Interviewer: The target is the plasmid mobilization relaxosome protein MobC, from Bacteroidales. Its helical site mixes leucines and alanines with charged side chains, so how does an 88-residue minibinder cover the greasy parts without burying unpaired charges?

Target sequence: MRKQLDSLPLSGYNKTDILDIRNIVRSIKFSCNDLTAVRERMRKAGYTSISTFGRDCILNTAIIERVSSEQMATLNELIRERNNLNQIARACNAGRCWSVANEASALIRKLDAAISLFNENKP

Starting binder: DEEEEEEEVLEELLELQEAAVEEFEEELEEIRELIEEAENEEEFDNISERLKASGEKFIARSQLILLILKSGRLTKEVLNAVKQIFSQ

A model of the two together, with the target as the first chain:
Amino acid sequence: MRKQLDSLPLSGYNKTDILDIRNIVRSIKFSCNDLTAVRERMRKAGYTSISTFGRDCILNTAIIERVSSEQMATLNELIRERNNLNQIARACNAGRCWSVANEASALIRKLDAAISLFNENKP
Amino acid sequence: DEEEEEEEVLEELLELQEAAVEEFEEELEEIRELIEEAENEEEFDNISERLKASGEKFIARSQLILLILKSGRLTKEVLNAVKQIFSQ
Repeated sequence: MRKQLDSLPLSGYNKTDILDIRNIVRSIKFSCNDLTAVRERMRKAGYTSISTFGRDCILNTAIIERVSSEQMATLNELIRERNNLNQIARACNAGRCWSVANEASALIRKLDAAISLFNENKP
Repeated sequence: DEEEEEEEVLEELLELQEAAVEEFEEELEEIRELIEEAENEEEFDNISERLKASGEKFIARSQLILLILKSGRLTKEVLNAVKQIFSQ
């Protein structure tokens, strides 16, 4: 088990951490509110270890970015369908199909509510 | 390992959403055609009920997908529950 890197343990700056040594410890201080928020995020992500969760978050940004990107893509799909419903509502208001126009408008309001609720609870 | 499972689950969830979008868009196209052919209020009321059913189904499915994506819980258990709900 390696206990020191080289014979020059300088605390003022990092020497080369050039090996796959996993005995370097860095402390993180949490307030009670911070820790509660971290544990909730761990629960949502299915993690039980703070060390594993934290390391994964730091090293695997691409996975987090992909999920965020796919959230945005899904929201854009909803906006596209909202526009389709609006086109039907406008076409029907110009004619004799007000029941369809009213239903399209009702669906638009439900869709807008779903989008707004998702954005308000953004982690 | 777990990262590969999460990516596979993510891809399957997005495929379910893509299928839900396609199903809804196909229904909207049929509804547009019915609107052009309809000649009386009873036909428009039937179209309205069809639009309501398909729209509420699309919104419910989309809300479920968004909730899961926001939660970040990309597990096979969650995926199987979504598939069961979508099959209803």

Designer: It begins by laying two helices along the site. Every structure and binding outcome here is computed, with no measurement behind it. Each trial mutates the best binder so far, called the reference.

Interviewer: Take E to K at position 6 with E to I at position 25. Do they enhance affinity, reduce it or leave it alone?

Designer: They greatly reduce predicted affinity. K6 only grazes target I63, while I25 stays against target E81 but loses the glutamate's salt bridge to R80. That loss may matter, though neither mutation is isolated.

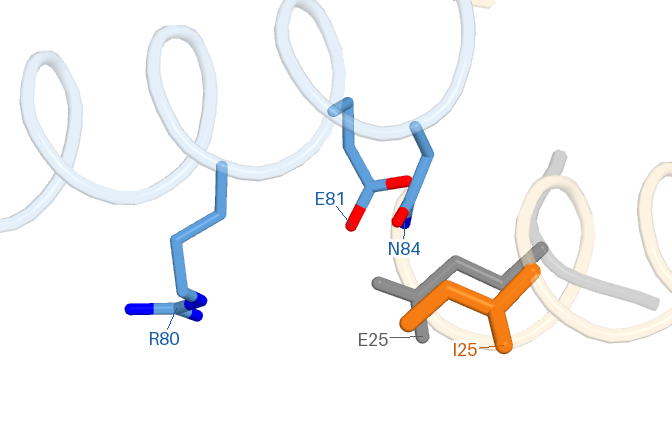
E to I at position 25 near target R80, E81 and N84, with the old side chain gray, the new one orange and target residues blue. Each close-up shows one of several predicted models, with close polar atoms joined by dashes; the discussion ignores those that don't recur across predictions.

Interviewer: How does G to M at position 55 fare, with G to E at position 72?

Designer: Far worse in the prediction, with no reliable pose. G55 lies just beside target L107, so methionine may not fit. Loop residue G72 has no steady contact, but its flexibility could also matter.

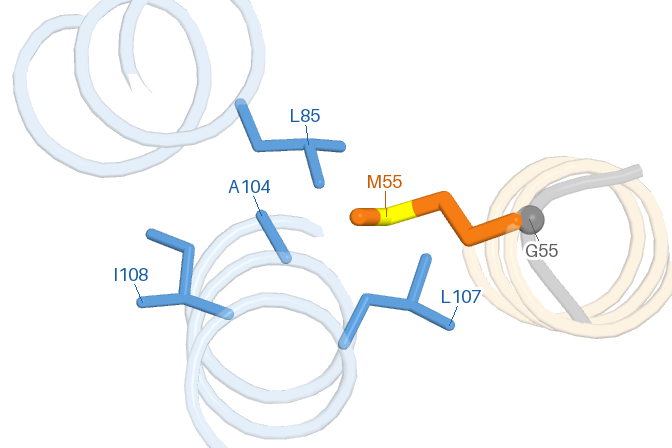
G to M at position 55, overlaid on the reference pose, near target L85, A104 and L107.

Interviewer: What do S to N at position 48 and K to Y at position 70 do to the bound state?

Designer: They are predicted to destabilise it. N48 still hydrogen-bonds around target S99 and V100. Y70 touches only target F118, losing lysine's hydrogen bonds to the F118 and N121 backbones, which makes it the likelier cause.

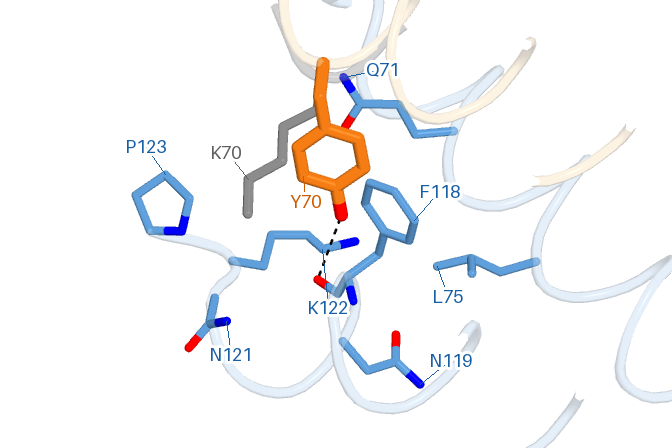
K to Y at position 70 near target F118, N121, K122 and P123.

Interviewer: How would you classify L to A at position 10 plus V to I at position 21?

Designer: As affinity-reducing in the model. These first-helix positions keep their target partners, E70 and E77 respectively. Alanine offers less surface, and binder K70 loses target N121, but the cause is uncertain.

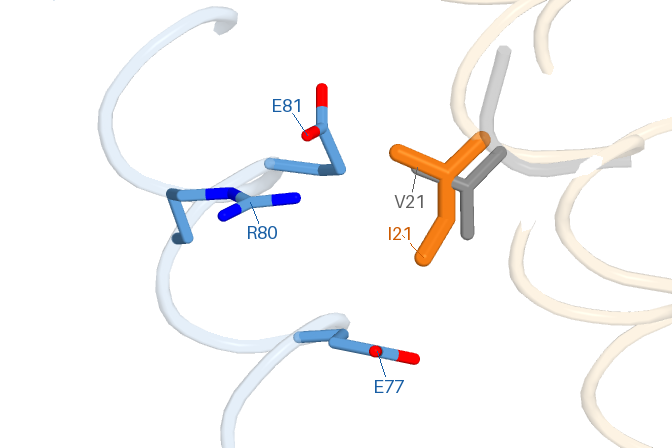
V to I at position 21 near target E77, R80 and E81.

Interviewer: How does L to I at position 10, with R to N at position 73, compare?

Designer: About equally, as computed. Isoleucine rests on target E70 just as the similarly sized leucine does, and loop position 73 has no lasting contact either way.

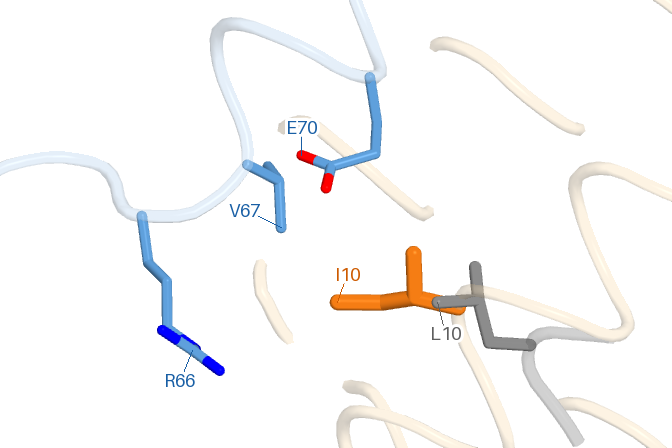
L to I at position 10 near target R66, V67 and E70.

Interviewer: What is the impact of V to Y at position 21?

Designer: The modelled bound state is essentially unaltered. Tyrosine keeps target E77, reaches E81 and hydrogen-bonds to R80, but binder E25 loses its salt bridge to that arginine. Gains and losses seem to cancel.

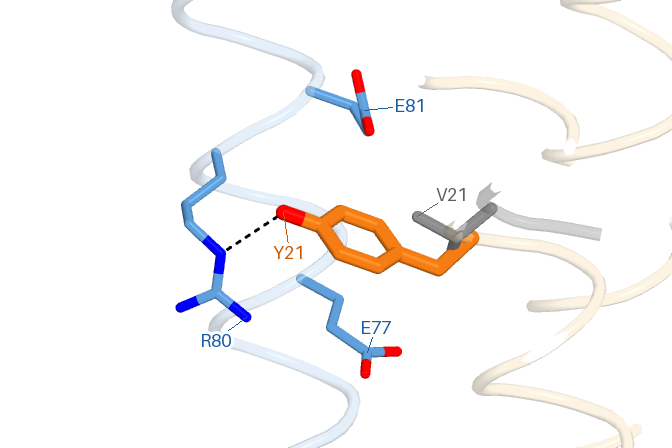
V to Y at position 21 near target E77, R80 and E81.

Interviewer: Where does L to I at position 66 fall?

Designer: It is predicted to be neutral. This second-helix residue keeps target F118 and trades T74 and L75 for A114 and L117, exchanging one largely nonpolar patch for another.

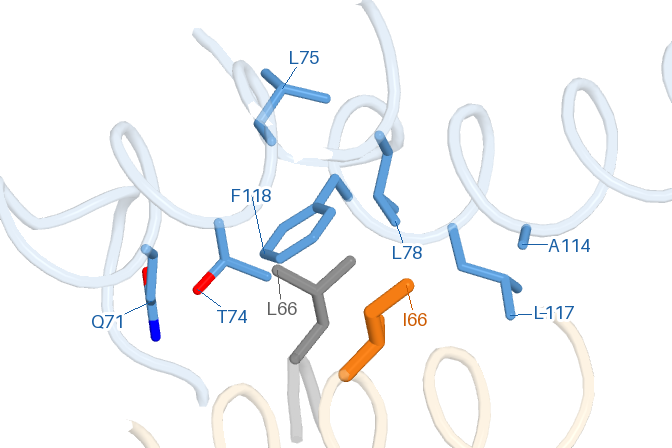
L to I at position 66 near target T74, L75, A114, L117 and F118.

Interviewer: How does L to Y at both positions 51 and 69 fare?

Designer: Far worse, with no dependable complex predicted. L51 nestles against target E103, A104 and L107, while L69 touches target Q71 and hydrogen-bonds to it through the backbone. Either ring might crowd its site.

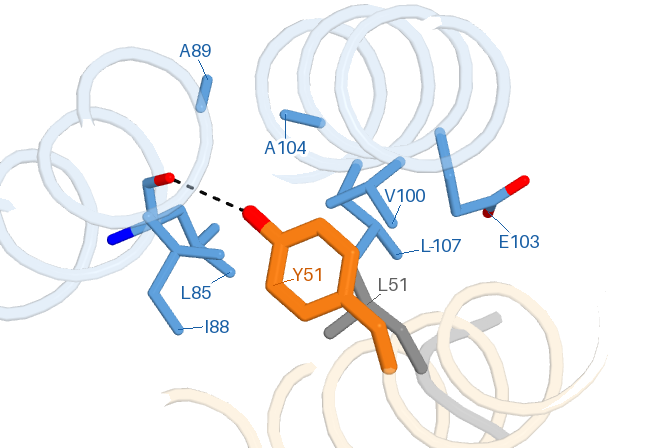
L to Y at position 51 near target E103, A104 and L107.

Interviewer: How do L to F at position 10 and E to K at position 56 affect the complex?

Designer: They strongly destabilise it in the model. F10 adds target Q71 to its E70 contact. K56 replaces a salt bridge to target K110 with a like charge that hardly touches it, a plausible cause, though not isolated.

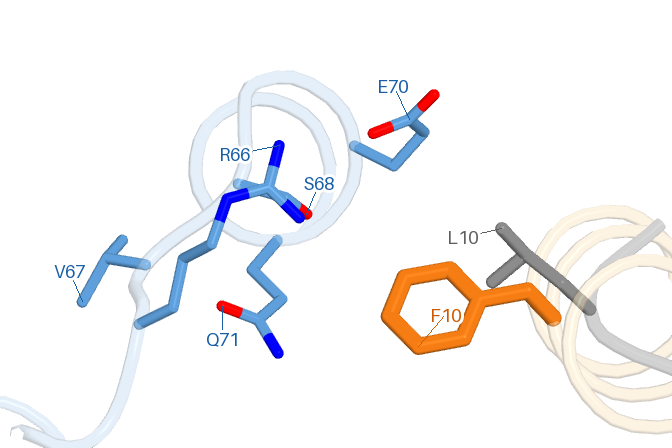
L to F at position 10 near target V67, E70 and Q71.

Interviewer: Classify L to F at position 10 with G to Y at position 55.

Designer: Strongly affinity-reducing, by prediction, and the pose becomes uncertain. F10 retains a pose in the previous trial, so I suspect tyrosine lacks room beside target L107.

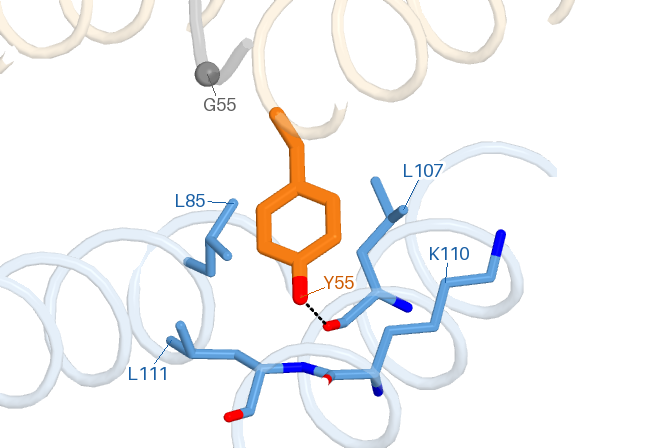
G to Y at position 55 near target L85, L107 and L111.

Interviewer: How does L to Y at position 51 compare when paired with F to V at position 58?

Designer: Far worse, as modelled, without a trustworthy pose. Besides enlarging position 51, this removes the ring covering target L78 and E81. Either could be responsible.

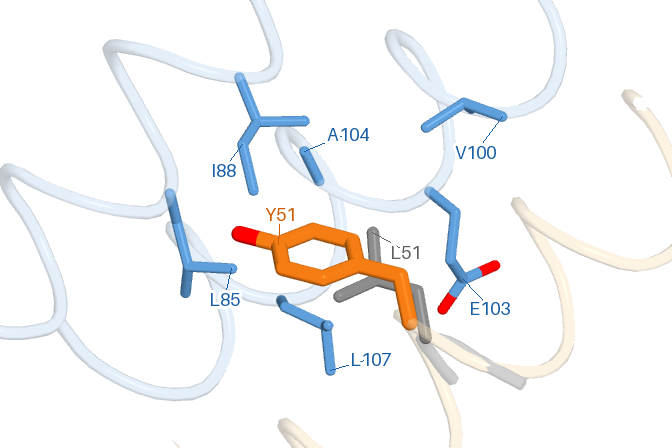
L to Y at position 51, overlaid on the reference pose, near target E103, A104 and L107.

Interviewer: What does Q to M at position 63 do to the bound state?

Designer: It is predicted to stabilise it, and this becomes the reference. Methionine keeps target A114 and adds F118, which binder L67 now also touches. Removing a polar amide probably suits this hydrophobic patch.

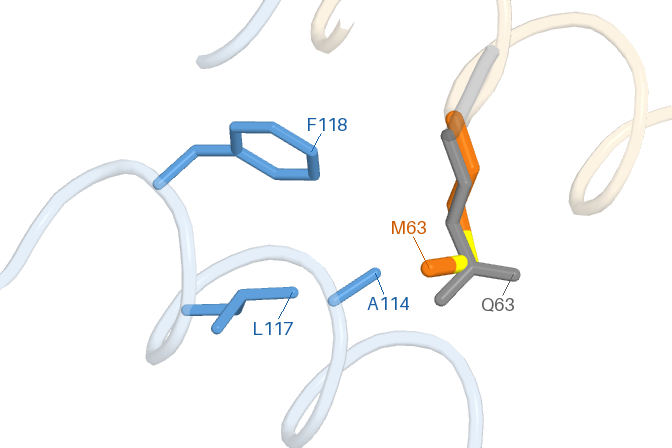
Q to M at position 63 near target A114, L117 and F118.

Interviewer: How would you class M to P at position 63?

Designer: Neutral for predicted affinity, so methionine stays. Proline keeps target A114 and swaps F118 for L78. It usually strains helices, but its nonpolar ring may compensate.

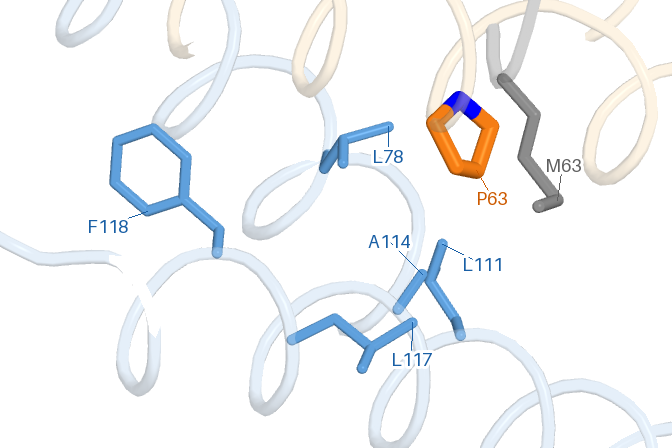
M to P at position 63 near target L78, A114 and F118.

Interviewer: How does I to F at position 59 fare?

Designer: Worse, according to the model. Phenylalanine keeps target K110 but loses L111, and binder E56 loses its salt bridge to K110. The ring seems to fit less well than a compact branched chain.

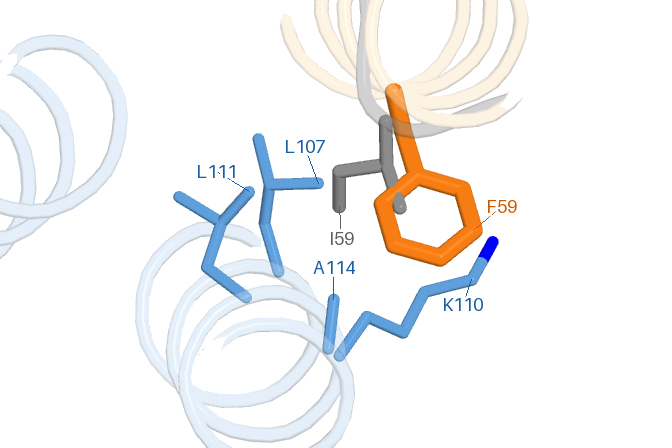
I to F at position 59 near target K110 and L111.

Interviewer: What is the effect of L to W at position 51?

Designer: The computed bound state is greatly destabilised, and no pose is convincing. This single mutation, alongside both tyrosine trials here, suggests that the space by target A104 and L107 cannot take a large ring.

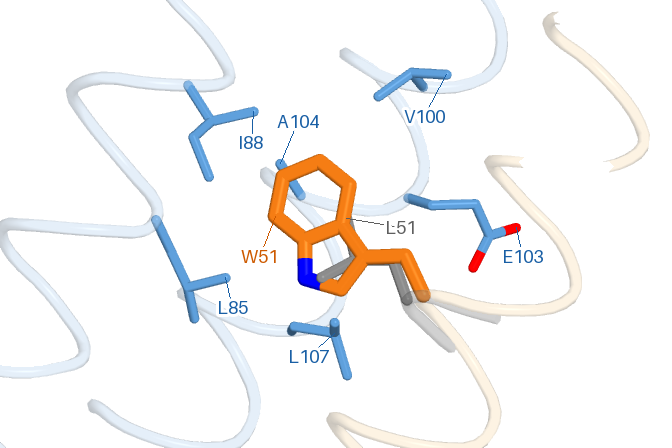
L to W at position 51 near target E103, A104 and L107.

Interviewer: Is L to Y at position 10 enhancing, reducing or neutral?

Designer: It reduces predicted affinity. In this reference, leucine lies on target R66 and V67. Tyrosine shifts to E70, and binder E11 loses its salt bridge to R66, perhaps displaced by the added bulk.

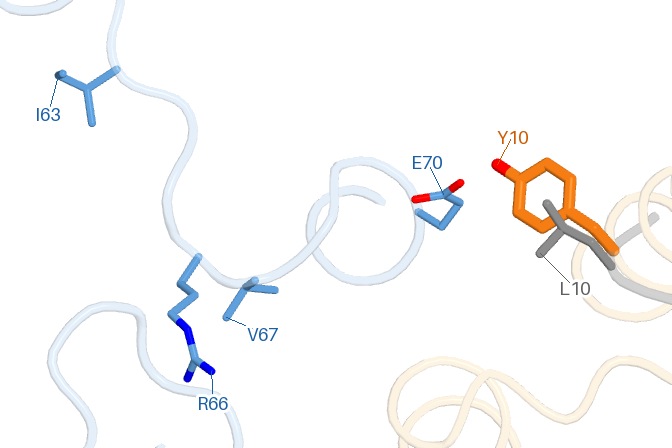
L to Y at position 10 near target R66, V67 and E70.

Interviewer: How does E to L at position 3, with R to W at position 32, compare?

Designer: Better in the prediction, so both carry forward. L3 merely brushes target I63, where glutamate has no steady contact. Arginine touches only target I88, whereas tryptophan's broad ring also covers Q87 and A91. Either mutation could contribute.

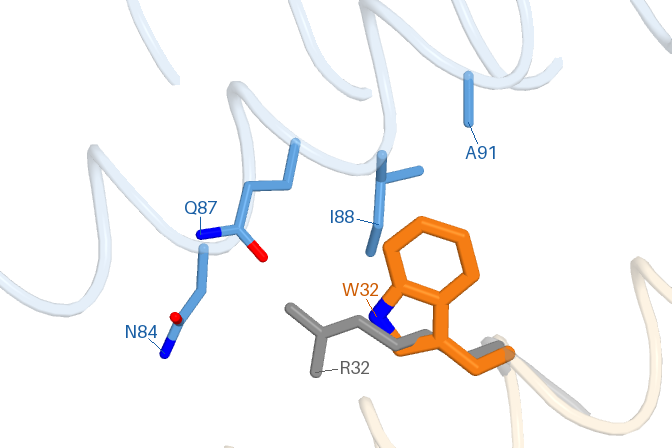
R to W at position 32 near target Q87, I88 and A91.

Interviewer: What impact has M to Y at position 63?

Designer: The predicted bound state is about unchanged, and methionine remains. Tyrosine moves from target A114 to L117 and F118, so this patch appears to accept varied hydrophobic shapes.

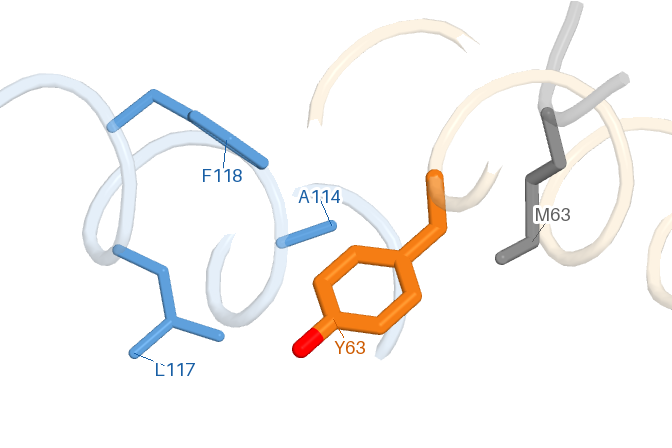
M to Y at position 63 near target A114, L117 and F118.

Interviewer: Classify L to A at position 14 with W to R at position 32.

Designer: Neutral, as computed. A14 scarcely reaches target E70, which leucine rests on, and R32 retreats to target I88 alone. The contacts don't explain why so little is lost, which cautions against crediting tryptophan for the earlier gain.

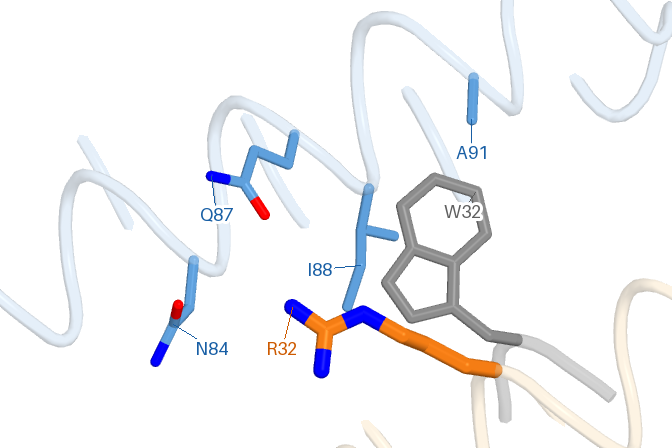
W to R at position 32 near target Q87, I88 and A91.

Interviewer: Which design is best overall?

Designer: The one carrying E to L at position 3, R to W at position 32 and Q to M at position 63. Its predicted binding is far better than the start's, with a confidently modelled interface.

Final binder: DELEEEEEVLEELLELQEAAVEEFEEELEEIWELIEEAENEEEFDNISERLKASGEKFIARSMLILLILKSGRLTKEVLNAVKQIFSQ

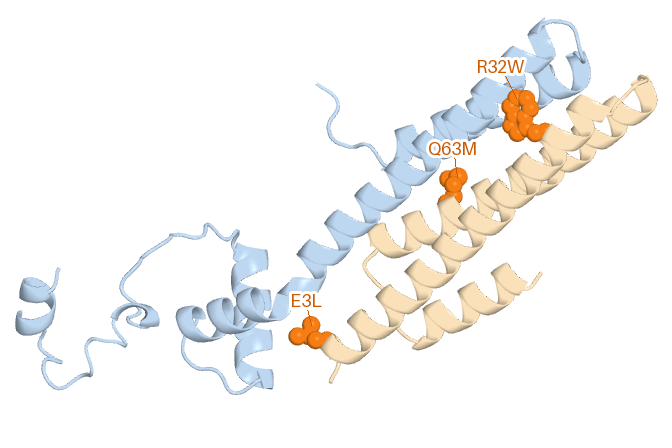
The final complex, with the target pale blue, the binder pale orange and side chains differing from the start as orange spheres.

Interviewer: What does this target want from a binder?

Designer: The predictions favor a hydrophobic second helix with closely fitted side chains: L51 against target A104 and L107, F58 on L78, I59 on L111, and leucine or isoleucine at 66 by F118. Binder position 63 does better with methionine than glutamine, and accepts proline or tyrosine. On the first helix, leucine or isoleucine suits position 10, and tryptophan at 32 is accommodated without being clearly necessary.

They also favor keeping binder E25 opposite target R80, E56 opposite K110, and K70 by F118, though that evidence comes from paired mutations. Avoid large rings at binder positions 10, 51 and 59, and probably anything bulky in place of G55.